# Side-chain preferences of a nanobody modelled against ClpS

A methionine near the start of a helix, flanked by a glutamate and an acidic loop, marks the site considered here on bacterial ClpS, the ATP-dependent Clp protease adapter protein. All structures are predicted, and every outcome is inferred from them without measurement.

Target sequence: MSDPTTRDDATGVRTQTRTERRLKRPRMFKVLLHNDDYTTMEFVVYILQGVFHRNETDAMQIMLHVHKHGIGVAGVYTRDVAETRIQQVEALARSHEFPLRCSMEEA

Starting nanobody (VHH) sequence: QWQLVESGGGLVQAGGSLRLSCTASGFTYPIPAMGWYRQTAGNEREWVAFIFDSGPTKYADSVKGRFTISRDNAKNTVYLQMNSLKPEDTAVYYCATLVRERRRINDYWGQGTPVTVSS

Modelled complex:
């Protein structure tokens, strides 16, 4: 569920549901990996398994997609989780001296 | 210009083994990262195994423990040893490499070698 939620009902105030909108339909964000000429394929697989918790098959498929198409989706998360994963990726990339870039967009 | 030639496919009974070879030519430096893919009729090619230019190997879950990818840089050749073959391994097997040329990434593929595993 990628769209921010719900309009107010006919009263113009708030939805009539008993539950907070965020509990049912939080805004979700794609975390995107960007290909570059210096980050190794192996490091991208390492990131996909370690930060994004992808199994080996999925990590390889995502890495190959990023390598071929320039960009790929590493995972889909709530805003705070997506931001945390991006920070983790960028910190690891810099500590290994790779320029790997990571971004997010609403799903 | 890159040229990839596969060989070693054929008909084999379930439980048997085959060794595929892929020889690359048309380059002047170490073989880039290479992989094996397979395709059944009406489906997209699926990744099977990959060997990085630095040496590490990776495998799809469906073949892990049964298939082994390796390379011989002196012969510019990558191998896929396929053991304990199952009828569901029946496919055309392709080797491929990803090469960056002129700031673009291009796939180079062989013509494919058919493998049939009979019950």
């Amino acid at each position: 569920m990628s769209d921010p939620t719900t309009r107010d009902d006919a009263t113009g105030v708030r939805t009539q549901t008993r539950t907070e909108r965020r509990l049912k339909r939080p805004r979700m964000f794609k975390v995107l990996l960007h290909n570059d000429d210096y980050t190794t394929m192996e490091f991208v697989v390492y990131i996909l398994q370690g930060v994004f918790h992808r199994n080996e098959t999925d990590a390889m498929q995502i890495m190959l997609h990023v390598h071929k198409h320039g960009i790929g989706v590493a995972g889909v998360y709530t805003r705070d989780v997506a931001e945390t994963r991006i920070q983790q990726v960028e910190a690891l990339a810099r500590s290994h001296e790779f320029p790997l870039r990571c971004s997010m967009e609403e799903a | 210009q890159w040229q990839l030639v596969e060989s070693g496919g054929g008909l084999v009974q379930a439980g048997g083994s085959l060794r595929l070879s892929c020889t690359a030519s048309g380059f002047t430096y170490p073989i880039p990262a290479m992989g094996w893919y397979r395709q059944t009729a009406g489906n997209e090619r699926e990744w099977v195994a990959f060997i990085f230019d630095s040496g590490p190997t990776k495998y799809a879950d469906s073949v892990k423990g049964r298939f082994t990818i390796s390379r011989d840089n002196a012969k510019n050749t990558v191998y896929l040893q396929m053991n304990s073959l199952k009828p569901e391994d029946t496919a055309v097997y392709y080797c491929a490499t990803l090469v960056r040329e002129r700031r673009r990434i291009n796939d180079y593929w062989g013509q494919g070698t058919p493998v049939t595993v009979s019950s």

Numbering is sequential along each chain and follows no antibody scheme. Each step mutates the template, meaning the best design so far, and is compared with it.

## Step 1: Y59F

Y59 in CDR2, which grazes target E56 and T57, becomes phenylalanine. The ranking is essentially unchanged, and the template stays. F59 hydrogen-bonds to E56 through its backbone, which suggests that the tyrosine hydroxyl matters little.

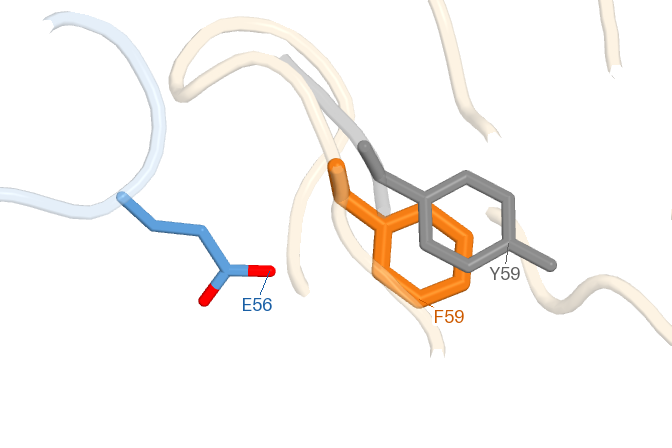
Y59F beside target E56, with the old side chain gray, the new one orange and target residues blue. The close-ups each come from a single predicted structure, whose polar contacts are dashed; only those that persist from model to model count as bonds in the text.

## Step 2: F52N/I105R

F52 in CDR2 lies against target M41, E42, M60 and M63, while I105 in CDR3 meets H67. Changing them to asparagine and arginine ranks worse, and neither is kept. No reliable pose emerges. Loss of nonpolar contact is plausible, but the two effects cannot be separated.

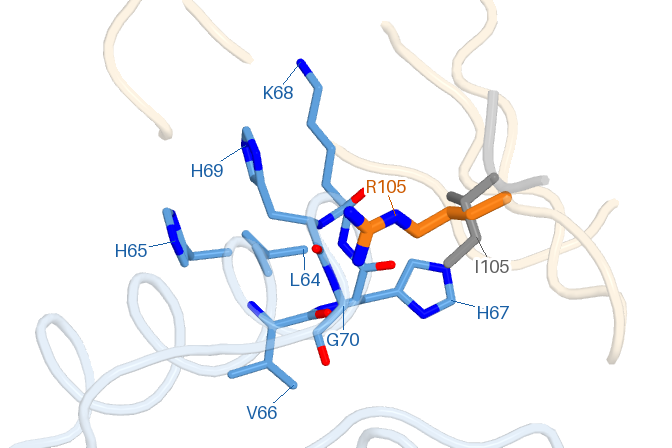
I105R, overlaid on the template's pose, near target L64 through G70.

## Step 3: A33V/F52L

A33 in CDR1, just reaching target M41, becomes valine, and leucine replaces the F52 ring among the target's methionines. The pair is expected to reduce affinity and is dropped. Its placement is uncertain. Leucine may fill the ring's space poorly, although the valine could also be responsible.

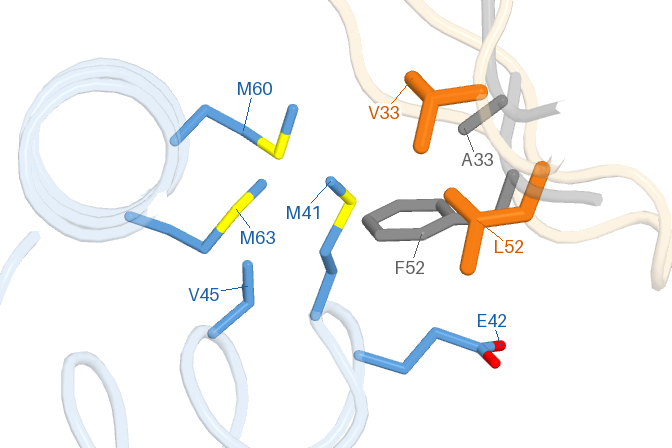
A33V/F52L, overlaid on the template's pose, with target M41, E42, V45, M60 and M63.

## Step 4: A33Y/L98H

Tyrosine replaces A33 at the edge of target M41, and histidine replaces CDR3 residue L98, which contacts M41 and L64. The variant ranks level with the template, which is retained.

Y33 still only brushes M41, and H98 keeps M41 but leaves L64. Binder R100 gains a hydrogen bond to the D37 backbone, and binder D107 trades its K68 salt bridge for a hydrogen bond to H67. These changes may offset each other.

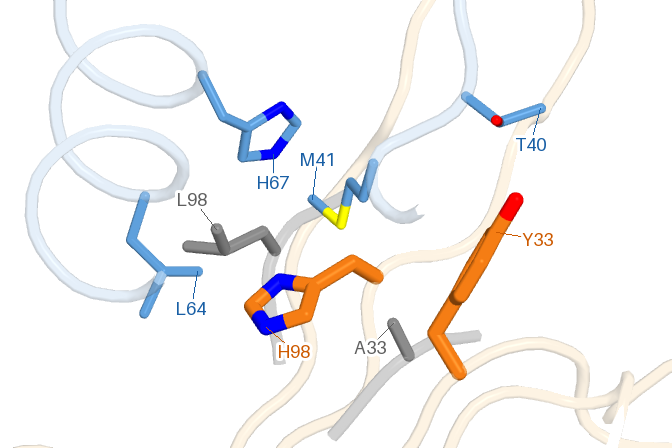
A33Y/L98H with target T40, M41, L64 and H67.

## Step 5: P32E

P32 in CDR1 has no consistent contact with ClpS. Glutamate here ranks better and enters the template. E32 rests against target M41 and hydrogen-bonds to its backbone, while binder R100 gains a bond to the D37 backbone. Amides in the first turn of a helix often lack partners, so the carboxylate probably helps by capping this one.

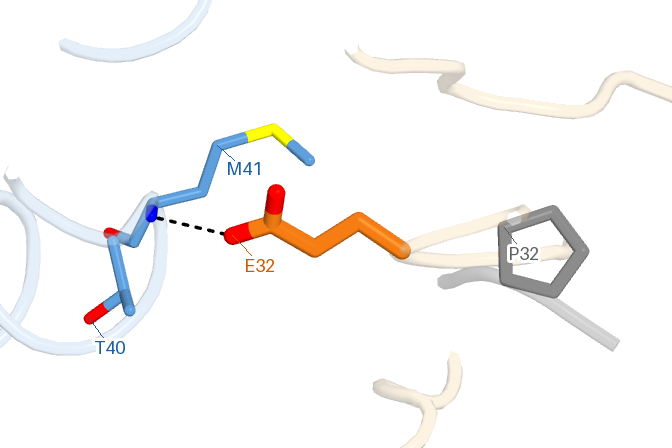
P32E with target T40 and M41, the previous binder overlaid on the new pose.

## Step 6: E32F/L98G

Phenylalanine replaces E32, the partner of the target's M41 backbone, and glycine replaces L98, which covers M41 and L64. This variant ranks far worse and is discarded. It cannot be placed with confidence. Removing a hydrogen-bond acceptor and a nonpolar side chain could each be costly, in unknown proportions.

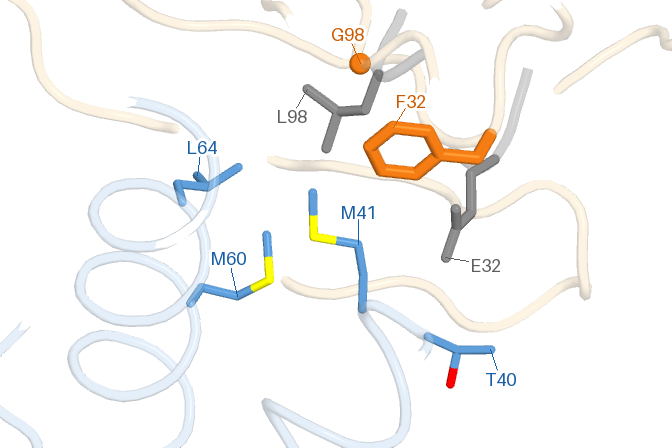
E32F/L98G with target T40, M41, M60 and L64.

## Step 7: P56T

P56 in CDR2, in marginal contact with target E42, becomes threonine. The mutation is expected to enhance affinity and is carried forward. T56 sits against E42 and hydrogen-bonds to it. The likely advantage is its hydroxyl, since proline has no donor to offer a carboxylate.

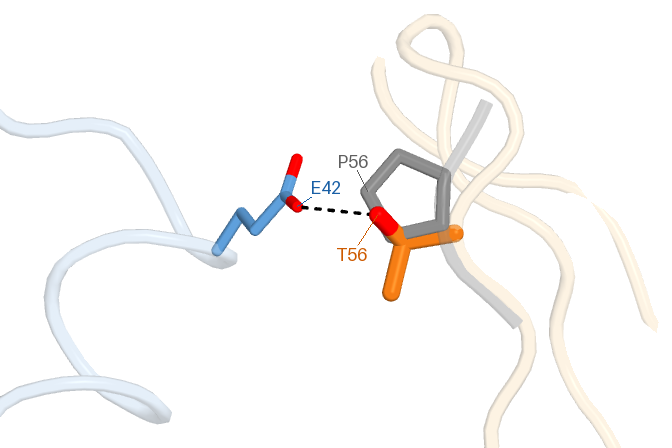
P56T beside target E42.

## Step 8: T56I

Isoleucine replaces T56, which both touches and hydrogen-bonds to target E42. The result ranks worse, so threonine stays.

I56 keeps the contact without the bond. Binder R103 and I105 gain interactions with D37 and H67, respectively, while W47, K58 and R100 lose packing against the target. Both side chains are β-branched, so the comparison points to the hydroxyl as the useful feature.

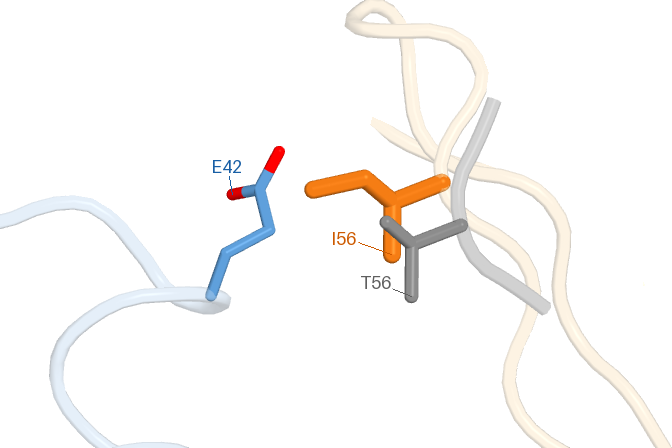
T56I beside target E42.

## Step 9: L98Y/I105L

In CDR3, L98 contacts target M41 and L64, and I105 contacts H67 and K68. With tyrosine and leucine in their places, the design ranks better and becomes the template.

Y98 spans M41, L64 and H67, and L105 meets M41 and H67. Binder F50 gains contact with L64, and binder D107 hydrogen-bonds to H67. Binder R103 exchanges a backbone bond to D37 for packing, while E32 loses its packing with M41 and R100 its bond to the D36 backbone. Fuller coverage between M41 and H67 may explain the gain, which neither mutation can claim alone.

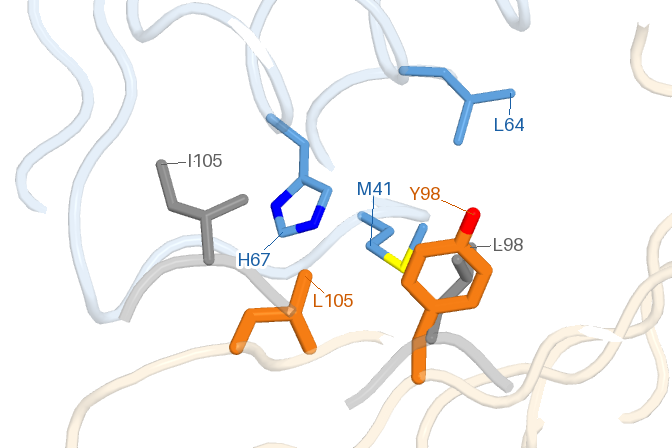
L98Y/I105L with target M41, L64 and H67, the previous binder overlaid on the new pose.

## Step 10: D53S

D53 in CDR2 holds a negative charge near target E42. Serine leaves predicted affinity about the same and is not adopted. S53 makes no persistent contact, and any repulsion it relieves appears to be minor.

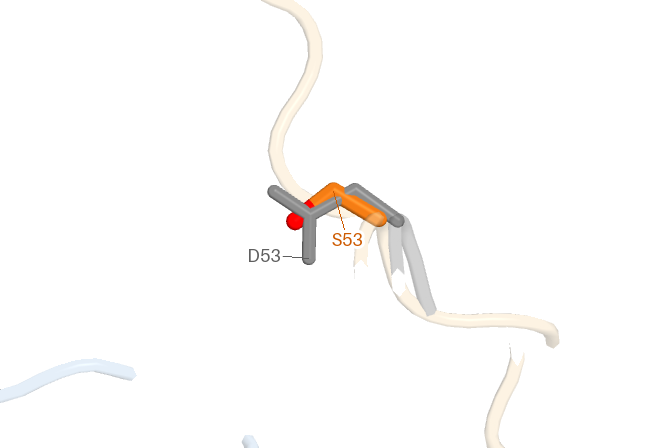
D53S, with no target residue near enough to be drawn.

## Step 11: D107H

D107 in CDR3, hydrogen-bonded to target H67, becomes histidine. Affinity is expected to fall, and aspartate is retained. H107 still bonds to H67, and binder A33 gains contact with M41, so the contacts do not explain the decline. Loss of negative charge near target K68 is one possibility.

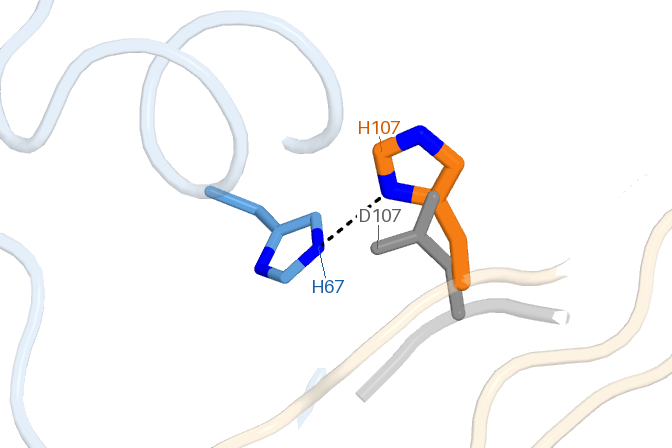
D107H beside target H67.

## Step 12: K58N/L105M

K58 in CDR2 hydrogen-bonds to target Q49 and lies along E56 and M60, while L105 touches M41 and H67. Substituting asparagine and methionine ranks worse, leaving the template unchanged.

Both residues keep their packing partners, and binder F50 adds M41, but N58 bonds to E56 in place of Q49. Lysine's reach and charge may suit this spot better, or the flexible methionine may carry the cost.

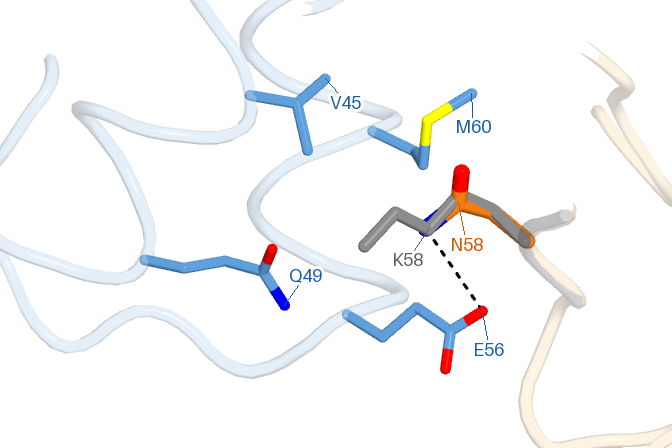
K58N with target V45, Q49, E56 and M60.

## Step 13: S54Q/R103K

Glutamine replaces CDR2 residue S54, a hydrogen-bond partner of target E42, and lysine replaces CDR3 residue R103, which leans on D37 and Y38. Together they are expected to reduce affinity and are set aside. Q54 only skims E42, and K103 retains D37 without Y38. Either the lost bond or the missing flat guanidinium beside the tyrosine could account for this.

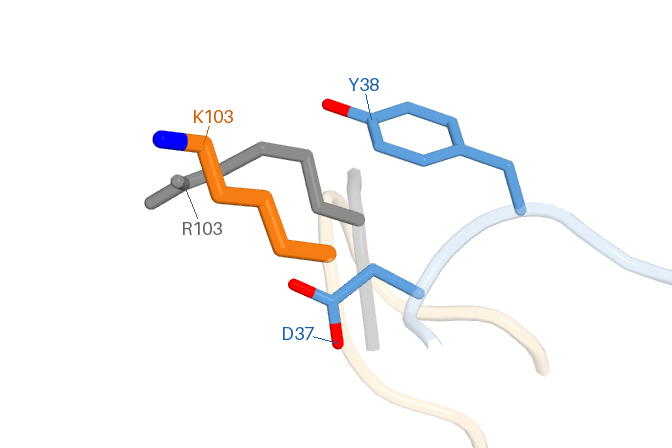
R103K with target D37 and Y38.

## Step 14: F52H

F52, now against target M41, E42 and M60, is changed on its own to histidine. The variant ranks far worse, and phenylalanine stays.

H52 touches and hydrogen-bonds to E42 but loses both methionines. Binder F50 gains M41 and loses L64, E32 loses T40, and D53 is no longer close to E42. A new polar bond apparently cannot make up for nonpolar contact here.

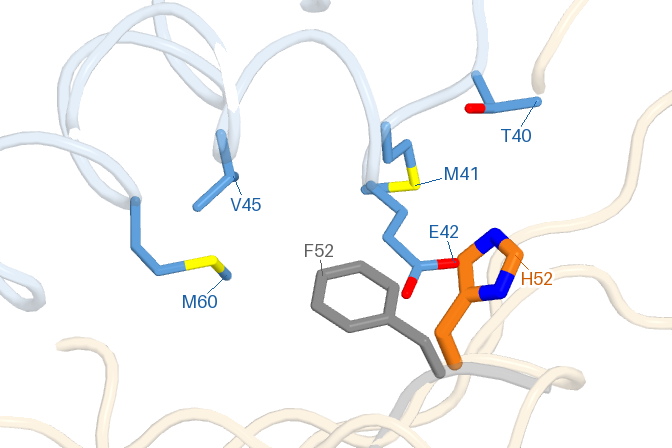
F52H with target T40, M41, E42, V45 and M60.

## Step 15: F50W

F50 in CDR2 rests on target M60 and L64. Tryptophan at this position ranks worse and is not kept.

W50 reaches M41 and M63 as well, and binder E32, A33 and W47 gain contacts. However, W47 loses L64, Y98 loses H67, and framework D61 loses a hydrogen bond to T57. The larger ring may win its contacts by displacing its neighbors.

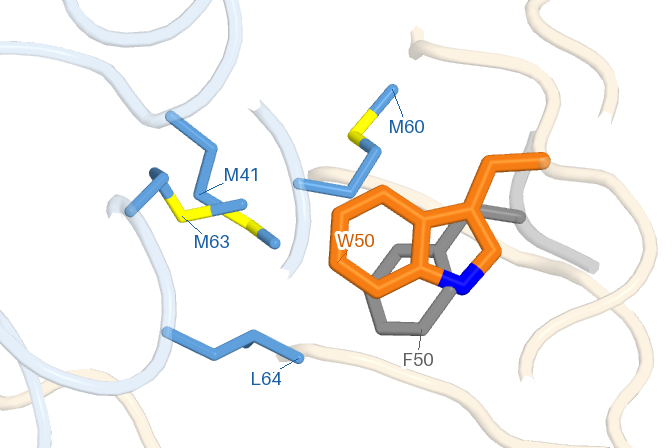
F50W with target M41, M60, M63 and L64.

## Step 16: F52V

Valine replaces the F52 ring that contacts target M41, E42 and M60. A large reduction in affinity is expected, so the template stands. V52 reaches only E42, and although binder F50 picks up M41, D107 loses its bond to H67. Taken with histidine, this suggests that the position needs size as well as nonpolar character.

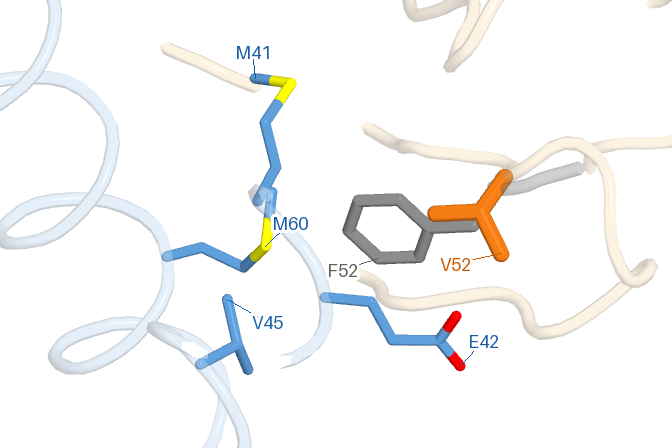
F52V with target M41, E42, V45 and M60.

## Step 17: S54M

S54, hydrogen-bonded to target E42, becomes methionine. The design ranks worse, and serine remains. M54 finds no stable partner on ClpS. As glutamine also loses the bond, a short hydroxyl side chain seems to match the distance to E42.

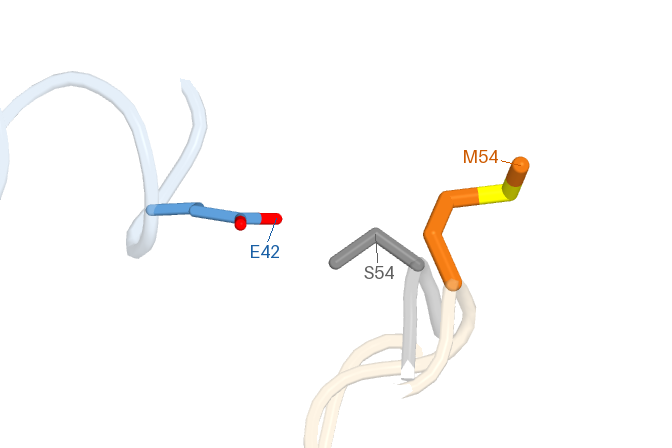
S54M beside target E42.

## The P32E/P56T/L98Y/I105L design

The best design overall is the template from step 9. It ranks far better than the starting nanobody, and its interface is predicted with confidence.

Final sequence: QWQLVESGGGLVQAGGSLRLSCTASGFTYPIEAMGWYRQTAGNEREWVAFIFDSGTTKYADSVKGRFTISRDNAKNTVYLQMNSLKPEDTAVYYCATYVRERRRLNDYWGQGTPVTVSS

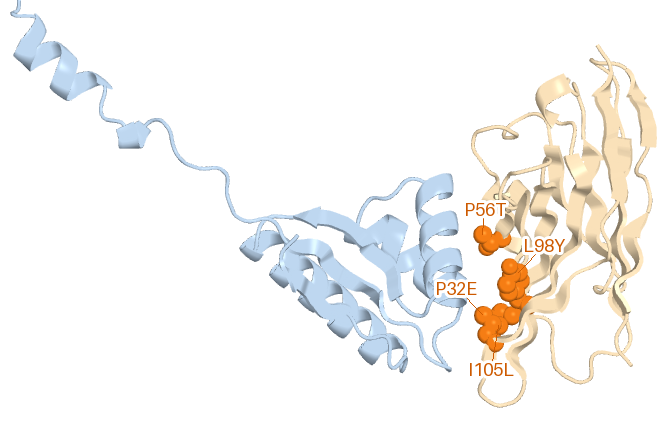
The final complex, with ClpS pale blue, the nanobody pale orange and the side chains of P32E/P56T/L98Y/I105L as orange spheres.

## What the predictions favor

The predictions favor an aromatic core over target M41, M60 and L64. Binder F52 is the clearest requirement, and phenylalanine is preferred to tryptophan at position 50. Y98 and L105, supported only as a pair, extend this cover to target H67.

Around the core, the models favor well-placed polar groups: a carboxylate at binder position 32 for the M41 backbone, small hydroxyl donors at 54 and 56 for E42, and aspartate over histidine at 107. Support for binder K58 and R103 is less direct, because each is changed only alongside another residue. Binder R100 bonds to the backbone of the target's acidic loop, while framework Y37, W47, D61 and K64 engage target E56, T57 and L64, but none of these is varied. The hydroxyl of binder Y59 and the charge of D53 appear dispensable.

The changes to avoid are smaller or more polar residues at 52, long side chains at 54, loss of the hydroxyl at 56, and removal of the carboxylate at 32 together with the side chain at 98. Added bulk that gains contacts at its neighbors' expense is also disfavored.